# Fitting an antibody to a YdhG-like protein

The surface this antibody Fv covers on its target, a YdhG-like domain-containing protein, combines strands, loops bearing aromatic side chains, and part of an N-terminal helix.

Target: MKLADVVTTYIESFDEPVRSRLEAVRALVHQLVPDVTEKIGYQMPAFVDQGRNLIYIGGFKDHLGVFPGVVDDQFAEYRTGKGTLQFKNNVPLPMDVIAQVVKAKHSALLKK

Starting design: VH: QVQLVESGPEMRKPGESLKISCKTSGYTEEIDRDAWVRQLPGKGLQWMGIIYIDSPNKRYHPSVQGHVTMSTDSSLTTAYLQWSSLKASDTGIYYCAREEMPFDEGKEVISWGQGTLVTVSS VL: DIQLTQSPDSLAVSLGERATINCKSSQSLDEFEGVDFTIAWYQHKSGQPPKLLFFWGSNRESGVSDRFSGSGSGTDFTLTIDNLQAEDVALYYCQHILGFSYNFGQGTKLEIK

All structures and binding effects here are computed, not measured. HC and LC mark the antibody's heavy and light chains, each numbered sequentially rather than by an antibody scheme.

At the outset, the HC loops reach target Tyr42, Gln43, Phe60 and Lys82, while LC CDR1 lies along target Lys39 to Gly41. Each round alters the incumbent, the best design so far.

## Round 1: HC Tyr52Leu and HC Glu105Leu

Q: HC Tyr52, in CDR2, rests against target Gln43, while HC Glu105, in CDR3, has no lasting contact. Is the double leucine variant a stronger binder than the starting design?

A: No, it is predicted to be weaker, and is dropped. No reliable bound arrangement emerges, so contacts cannot show which swap is responsible.

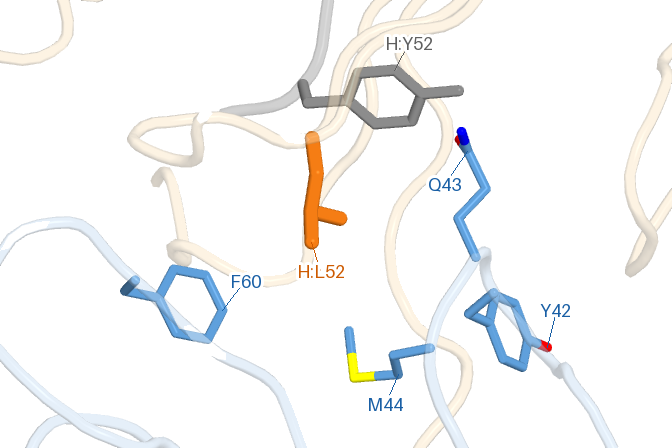
HC Tyr52Leu near target Tyr42, Gln43, Met44 and Phe60, with the old side chain gray, the new one orange and target residues blue. The close-ups each come from a single predicted structure, whose polar contacts are dashed; the text goes by what most predictions agree on, which may be fewer bonds.

## Round 2: HC Glu105Asp

Q: HC Glu105 has no regular partner on the target. Does shortening it to aspartate weaken or strengthen binding?

A: Neither; predicted binding is steady, and the incumbent stays. Aspartate keeps the charge and also finds no partner, which probably explains the indifference.

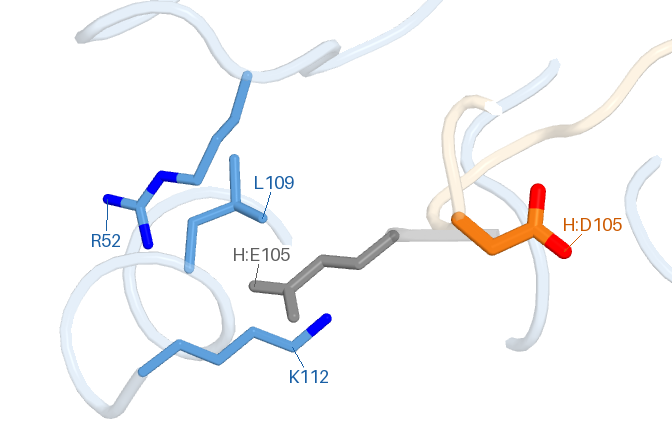
HC Glu105Asp with target Arg52, Leu109 and Lys112.

## Round 3: HC Tyr52Gln

Q: Would replacing HC Tyr52, which leans on target Gln43, with glutamine help or hurt the interaction?

A: Help, by prediction, and this becomes the incumbent. Glutamine only brushes target Tyr10, Tyr42, Gln43, Met44 and Phe60, but HC Arg33, Ser55 and Pro56 now meet target Gln43, Phe60 and Phe14, respectively. A slimmer polar side chain may let its neighbours settle closer.

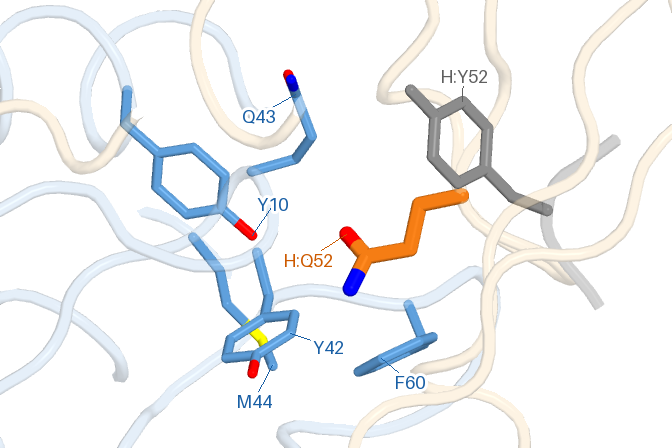
HC Tyr52Gln among target Tyr10, Tyr42, Gln43, Met44 and Phe60.

## Round 4: HC Arg33Tyr and LC Gly34Pro

Q: In the CDR1 loops, HC Arg33 lies against target Tyr42 and Gln43, and LC Gly34 shares a backbone hydrogen bond with target Ile40. Are tyrosine and proline here beneficial, detrimental or neutral?

A: Detrimental in the model, with no convincing placement, so neither is kept. Proline lacks an amide hydrogen and restricts the backbone, which could disrupt that pairing, though its effect is not isolated.

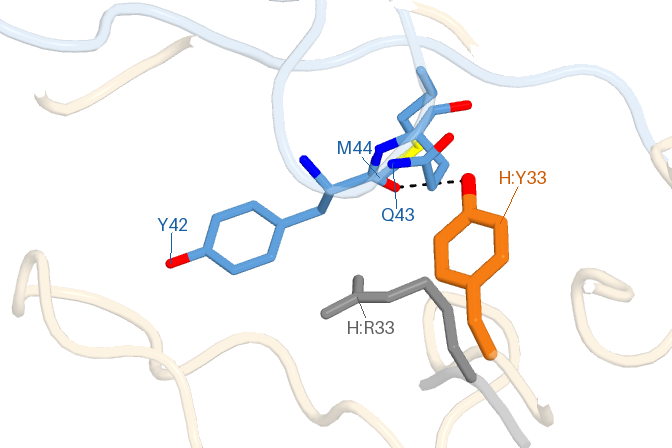
HC Arg33Tyr beside target Tyr42, Gln43 and Met44.

## Round 5: HC Asp54Pro

Q: HC Asp54, in CDR2, makes a backbone hydrogen bond with target Lys61 and sits near the similarly charged target Asp62. Is the proline variant a stronger binder than the incumbent?

A: No, it is predicted to be far weaker, and is discarded. Its bound position is uncertain. Proline's rigidity may cost more than removing the charge repays.

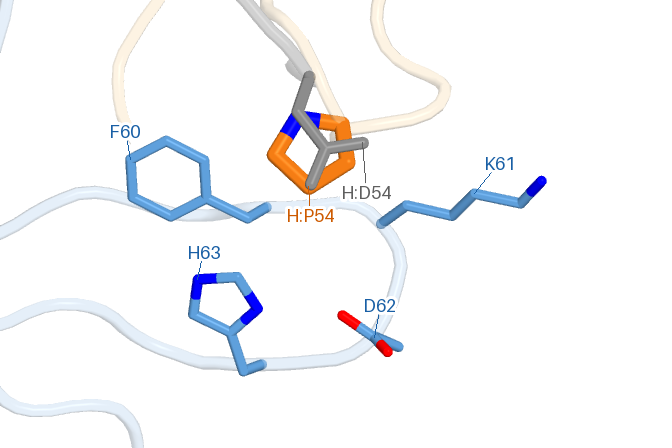
HC Asp54Pro near target Phe60, Lys61, Asp62 and His63.

## Round 6: HC Gln52Asn and LC Asp36Thr

Q: HC Gln52 grazes the patch around target Met44. LC Asp36, in CDR1, forms a salt bridge with target Lys39, touches Gly41 and pairs backbones with Ile40. Do these swaps weaken or strengthen binding?

A: They greatly weaken predicted binding, and the incumbent holds. No dependable complex results. Threonine cannot keep the salt bridge, a plausible cause, although asparagine's shorter reach may contribute.

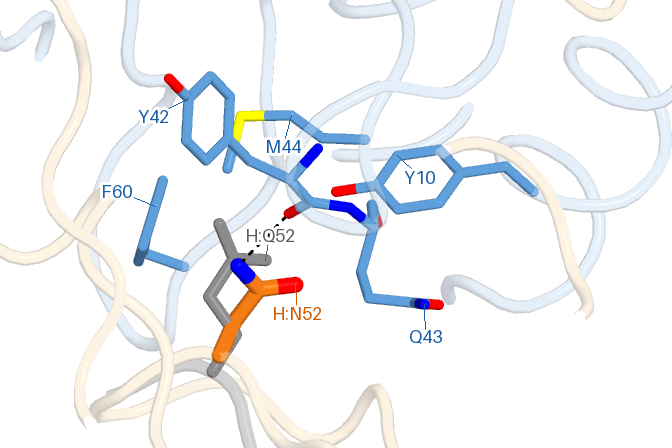
HC Gln52Asn among target Tyr10, Tyr42, Gln43, Met44 and Phe60.

## Round 7: HC Asp54Gly and LC Gly34Asn

Q: HC Asp54 and LC Gly34 make backbone hydrogen bonds with target Lys61 and Ile40, respectively. Would glycine and asparagine help or hurt?

A: Help, the computation suggests, and both carry forward. LC Asn34 keeps its bond and adds contact with target Leu3 and Lys39. HC Gly54 merely skims target Phe60 and Lys61, while HC Phe103 picks up target Lys82. Added packing, less repulsion from target Asp62, or both could explain the gain.

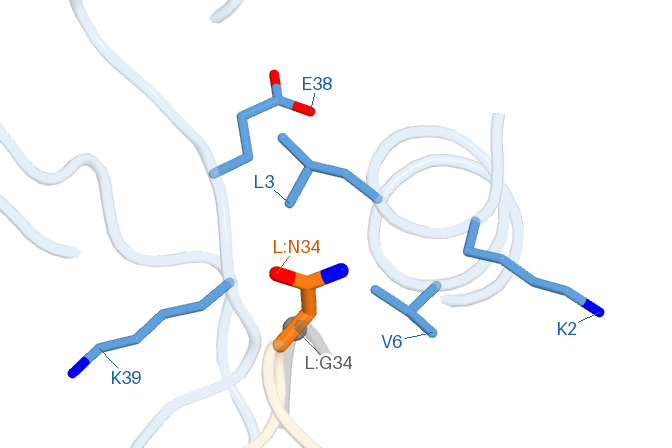
LC Gly34Asn near target Leu3, Val6, Glu38 and Lys39.

## Round 8: HC Gly54Trp and HC Pro102Phe

Q: HC Gly54 skims target Phe60 and Lys61, and HC Pro102, in CDR3, sits against target Tyr42. Choose one label for making both aromatic: beneficial, detrimental or neutral.

A: Detrimental, as computed, so the incumbent remains. HC Trp54 meets target Phe60 and bonds to the Lys61 backbone. HC Phe102 touches target Lys82, while HC Phe103 shifts from target Lys82 and Gly83 to Tyr42 and Tyr56, and HC Met101 loses target Tyr56. The bulk may strain either loop, but the contacts leave this open.

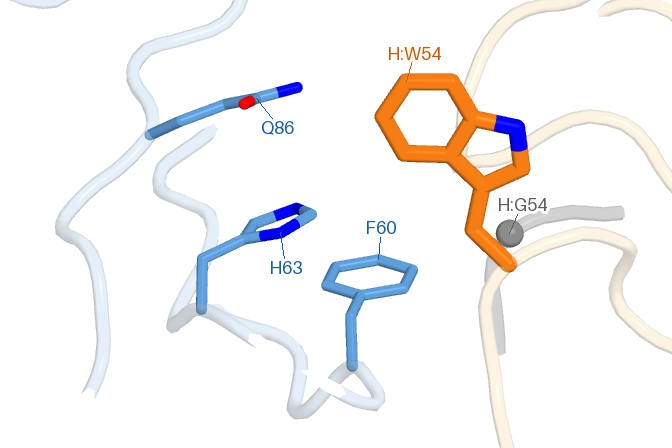
HC Gly54Trp with target Phe60, His63 and Gln86.

## Round 9: HC Gly54Ser

Q: HC Gly54 hardly reaches target Phe60 and Lys61. Is a variant with a small serine there a stronger binder?

A: No, weaker by prediction, so glycine stays. Serine makes the same faint contacts, which cannot explain the loss. The loop may need a backbone shape that glycine adopts most easily.

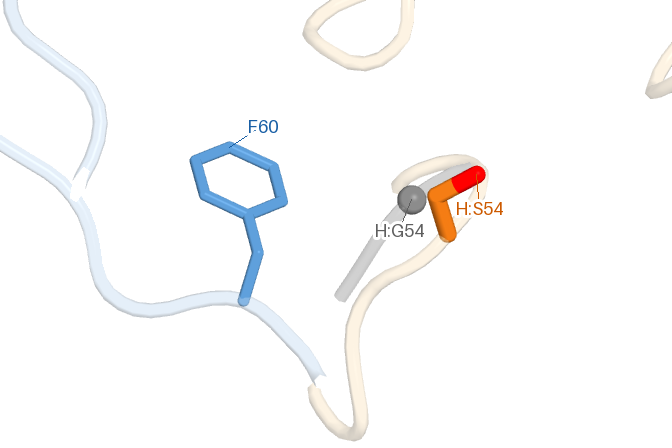
HC Gly54Ser beside target Phe60.

## Round 10: LC Gly99Tyr

Q: LC Gly99, in CDR3, just grazes target Gln43. Does tyrosine weaken or strengthen binding?

A: It strengthens modelled binding and joins the incumbent. LC Tyr99 lies against target Tyr10, Ile40 and Gln43, with a backbone hydrogen bond to the last. HC Ile50 also reaches target Gln43. Filling open space with a ring apparently outweighs losses elsewhere, including the hydrogen bond from HC Glu108 to target Tyr42.

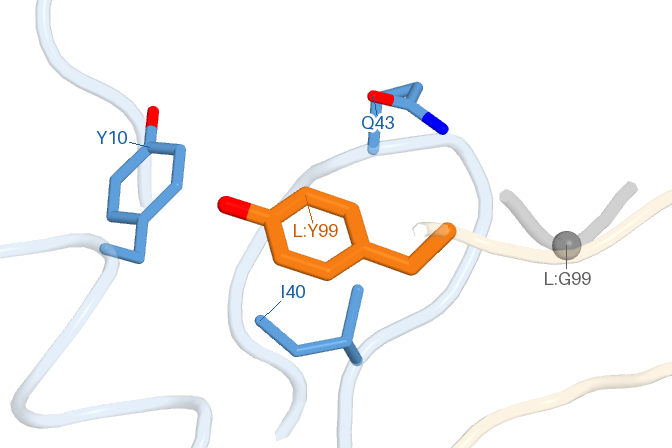
LC Gly99Tyr with target Tyr10, Ile40 and Gln43.

## Round 11: LC Asp36Tyr and LC Phe100Met

Q: LC Asp36 holds its salt bridge with target Lys39, and LC Phe100, in CDR3, covers target Met1 and Val6. Would tyrosine and methionine help or hurt?

A: They are expected to hurt badly, and are rejected. LC Tyr36 keeps the backbone pairing and hydrogen-bonds to target Asn53, but the salt bridge disappears. LC Met100 finds no stable contact, and LC Tyr99 and Tyr102 lose hydrogen bonds to target Gln43. Any of these losses could matter.

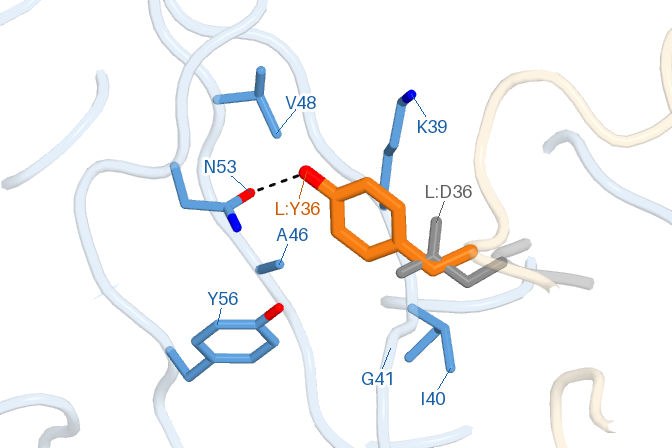
LC Asp36Tyr near target Lys39, Ile40, Gly41 and Asn53.

## Round 12: LC Val35Tyr and LC Asp36Gln

Q: LC Val35 touches target Val6 on the helix, and LC Asp36 pairs with target Lys39. Are tyrosine and glutamine beneficial, detrimental or neutral?

A: Strongly detrimental in the prediction, leaving the incumbent unchanged. The antibody cannot be placed reliably. Tyrosine may crowd the helix, and a steep decline again accompanies the loss of LC Asp36's charge.

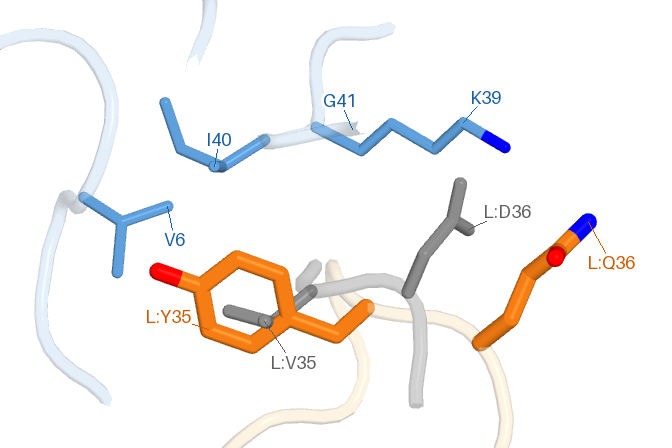
LC Val35Tyr and LC Asp36Gln with target Val6, Lys39, Ile40 and Gly41.

## Round 13: HC Glu30Asp and HC Pro102Val

Q: HC Glu30, in CDR1, presses against target Phe60 and His63 and hydrogen-bonds to His63 and Gln86. HC Pro102 touches target Tyr42. Is this variant a stronger binder?

A: No, it is computed to be weaker and is set aside. HC Asp30 retains the hydrogen bonds but loses the packing against target His63, and HC Val102 has no lasting contact. Looser packing at either site is a likely cause.

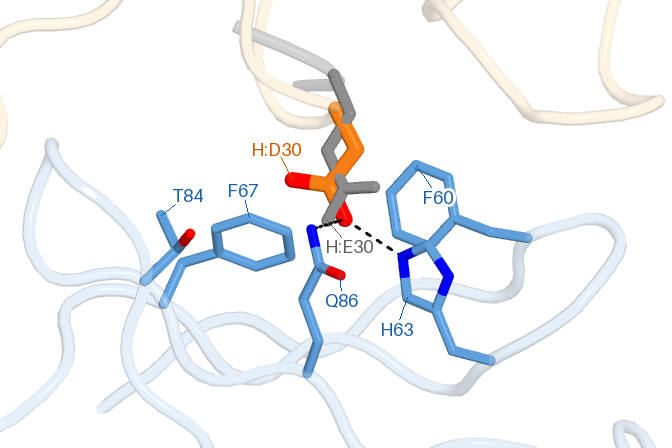
HC Glu30Asp near target Phe60, His63 and Gln86.

## Round 14: HC Arg33Phe and HC Met101Ile

Q: HC Arg33 contacts target Tyr42 and Gln43, while HC Met101, in CDR3, spans target Tyr42, Met44 and Tyr56. Do phenylalanine and isoleucine weaken or strengthen binding?

A: Together they strengthen predicted binding, giving a new incumbent. HC Phe33 keeps arginine's partners, HC Ile101 retains only target Tyr42, and HC Phe103 takes over target Met44 and Tyr56. HC Tyr27 and Glu29 lose contacts around target Lys82. A snugger hydrophobic cluster around target Tyr42 may compensate, though neither swap can be credited alone.

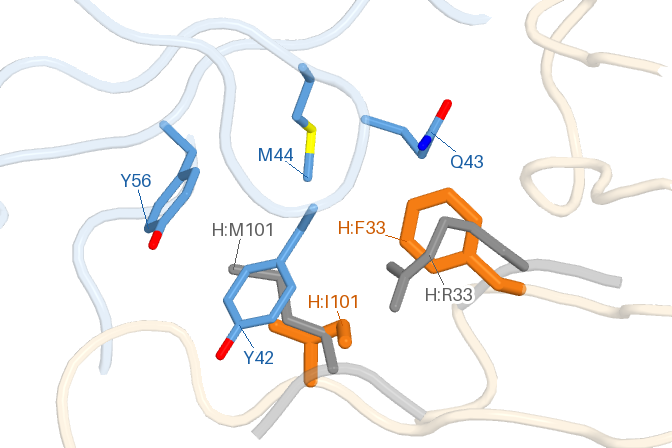
HC Met101Ile and HC Arg33Phe with target Tyr42, Gln43, Met44 and Tyr56.

## Round 15: HC Phe33Leu and HC Gly54Pro

Q: HC Phe33 rests on target Tyr42 and Gln43, and HC Gly54 now shares a backbone hydrogen bond with target Lys61. Would leucine and proline help or hurt?

A: Hurt, as modelled, so neither is kept. HC Leu33 touches the same residues. HC Pro54 meets target Phe60 but loses the backbone bond, while HC Ser55 and Pro56 release target Gly59 and Phe14. Proline probably distorts the loop, although losing the aromatic ring may also count.

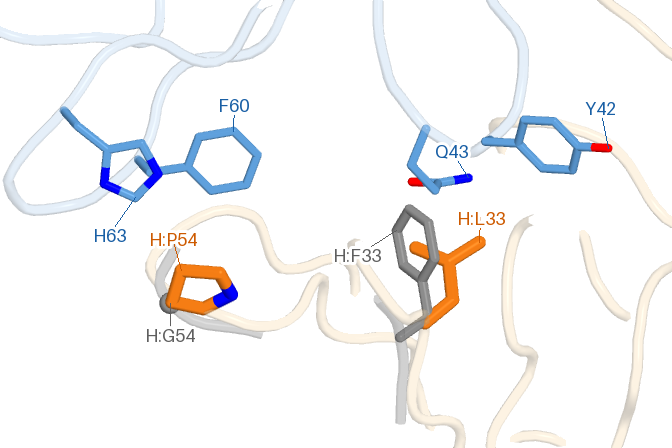
HC Phe33Leu and HC Gly54Pro with target Tyr42, Gln43, Phe60 and His63.

## What this target wants

The best design comes from round 14 and carries HC Arg33Phe, Tyr52Gln, Asp54Gly and Met101Ile with LC Gly34Asn and Gly99Tyr. It is predicted to bind far better than the start, through a confidently modelled interface.

Final design: VH: QVQLVESGPEMRKPGESLKISCKTSGYTEEIDFDAWVRQLPGKGLQWMGIIQIGSPNKRYHPSVQGHVTMSTDSSLTTAYLQWSSLKASDTGIYYCAREEIPFDEGKEVISWGQGTLVTVSS VL: DIQLTQSPDSLAVSLGERATINCKSSQSLDEFENVDFTIAWYQHKSGQPPKLLFFWGSNRESGVSDRFSGSGSGTDFTLTIDNLQAEDVALYYCQHILYFSYNFGQGTKLEIK

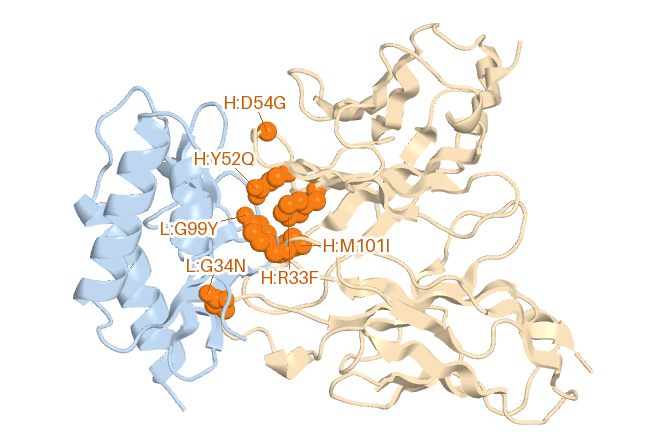
The whole final complex, with the target pale blue, the binder pale orange and side chains that differ from the start as orange spheres.

The predictions favor hydrophobic side chains around target Tyr42, supplied by HC Phe33, Ile101 and Phe103, and an aromatic ring, LC Tyr99, against target Ile40 and Gln43. Along the target strand, they favor backbone pairing of LC Asn34 and Asp36 with target Ile40, plus a negative charge facing target Lys39. Near target Phe60, they prefer slender, polar HC Gln52 and flexible HC Gly54.

They discourage replacing that glycine, even with serine, and putting proline at HC 54 or LC 34. They also argue against removing the charge of LC Asp36 or replacing HC Pro102, although the evidence for these two sites and for LC 34 comes only from paired swaps.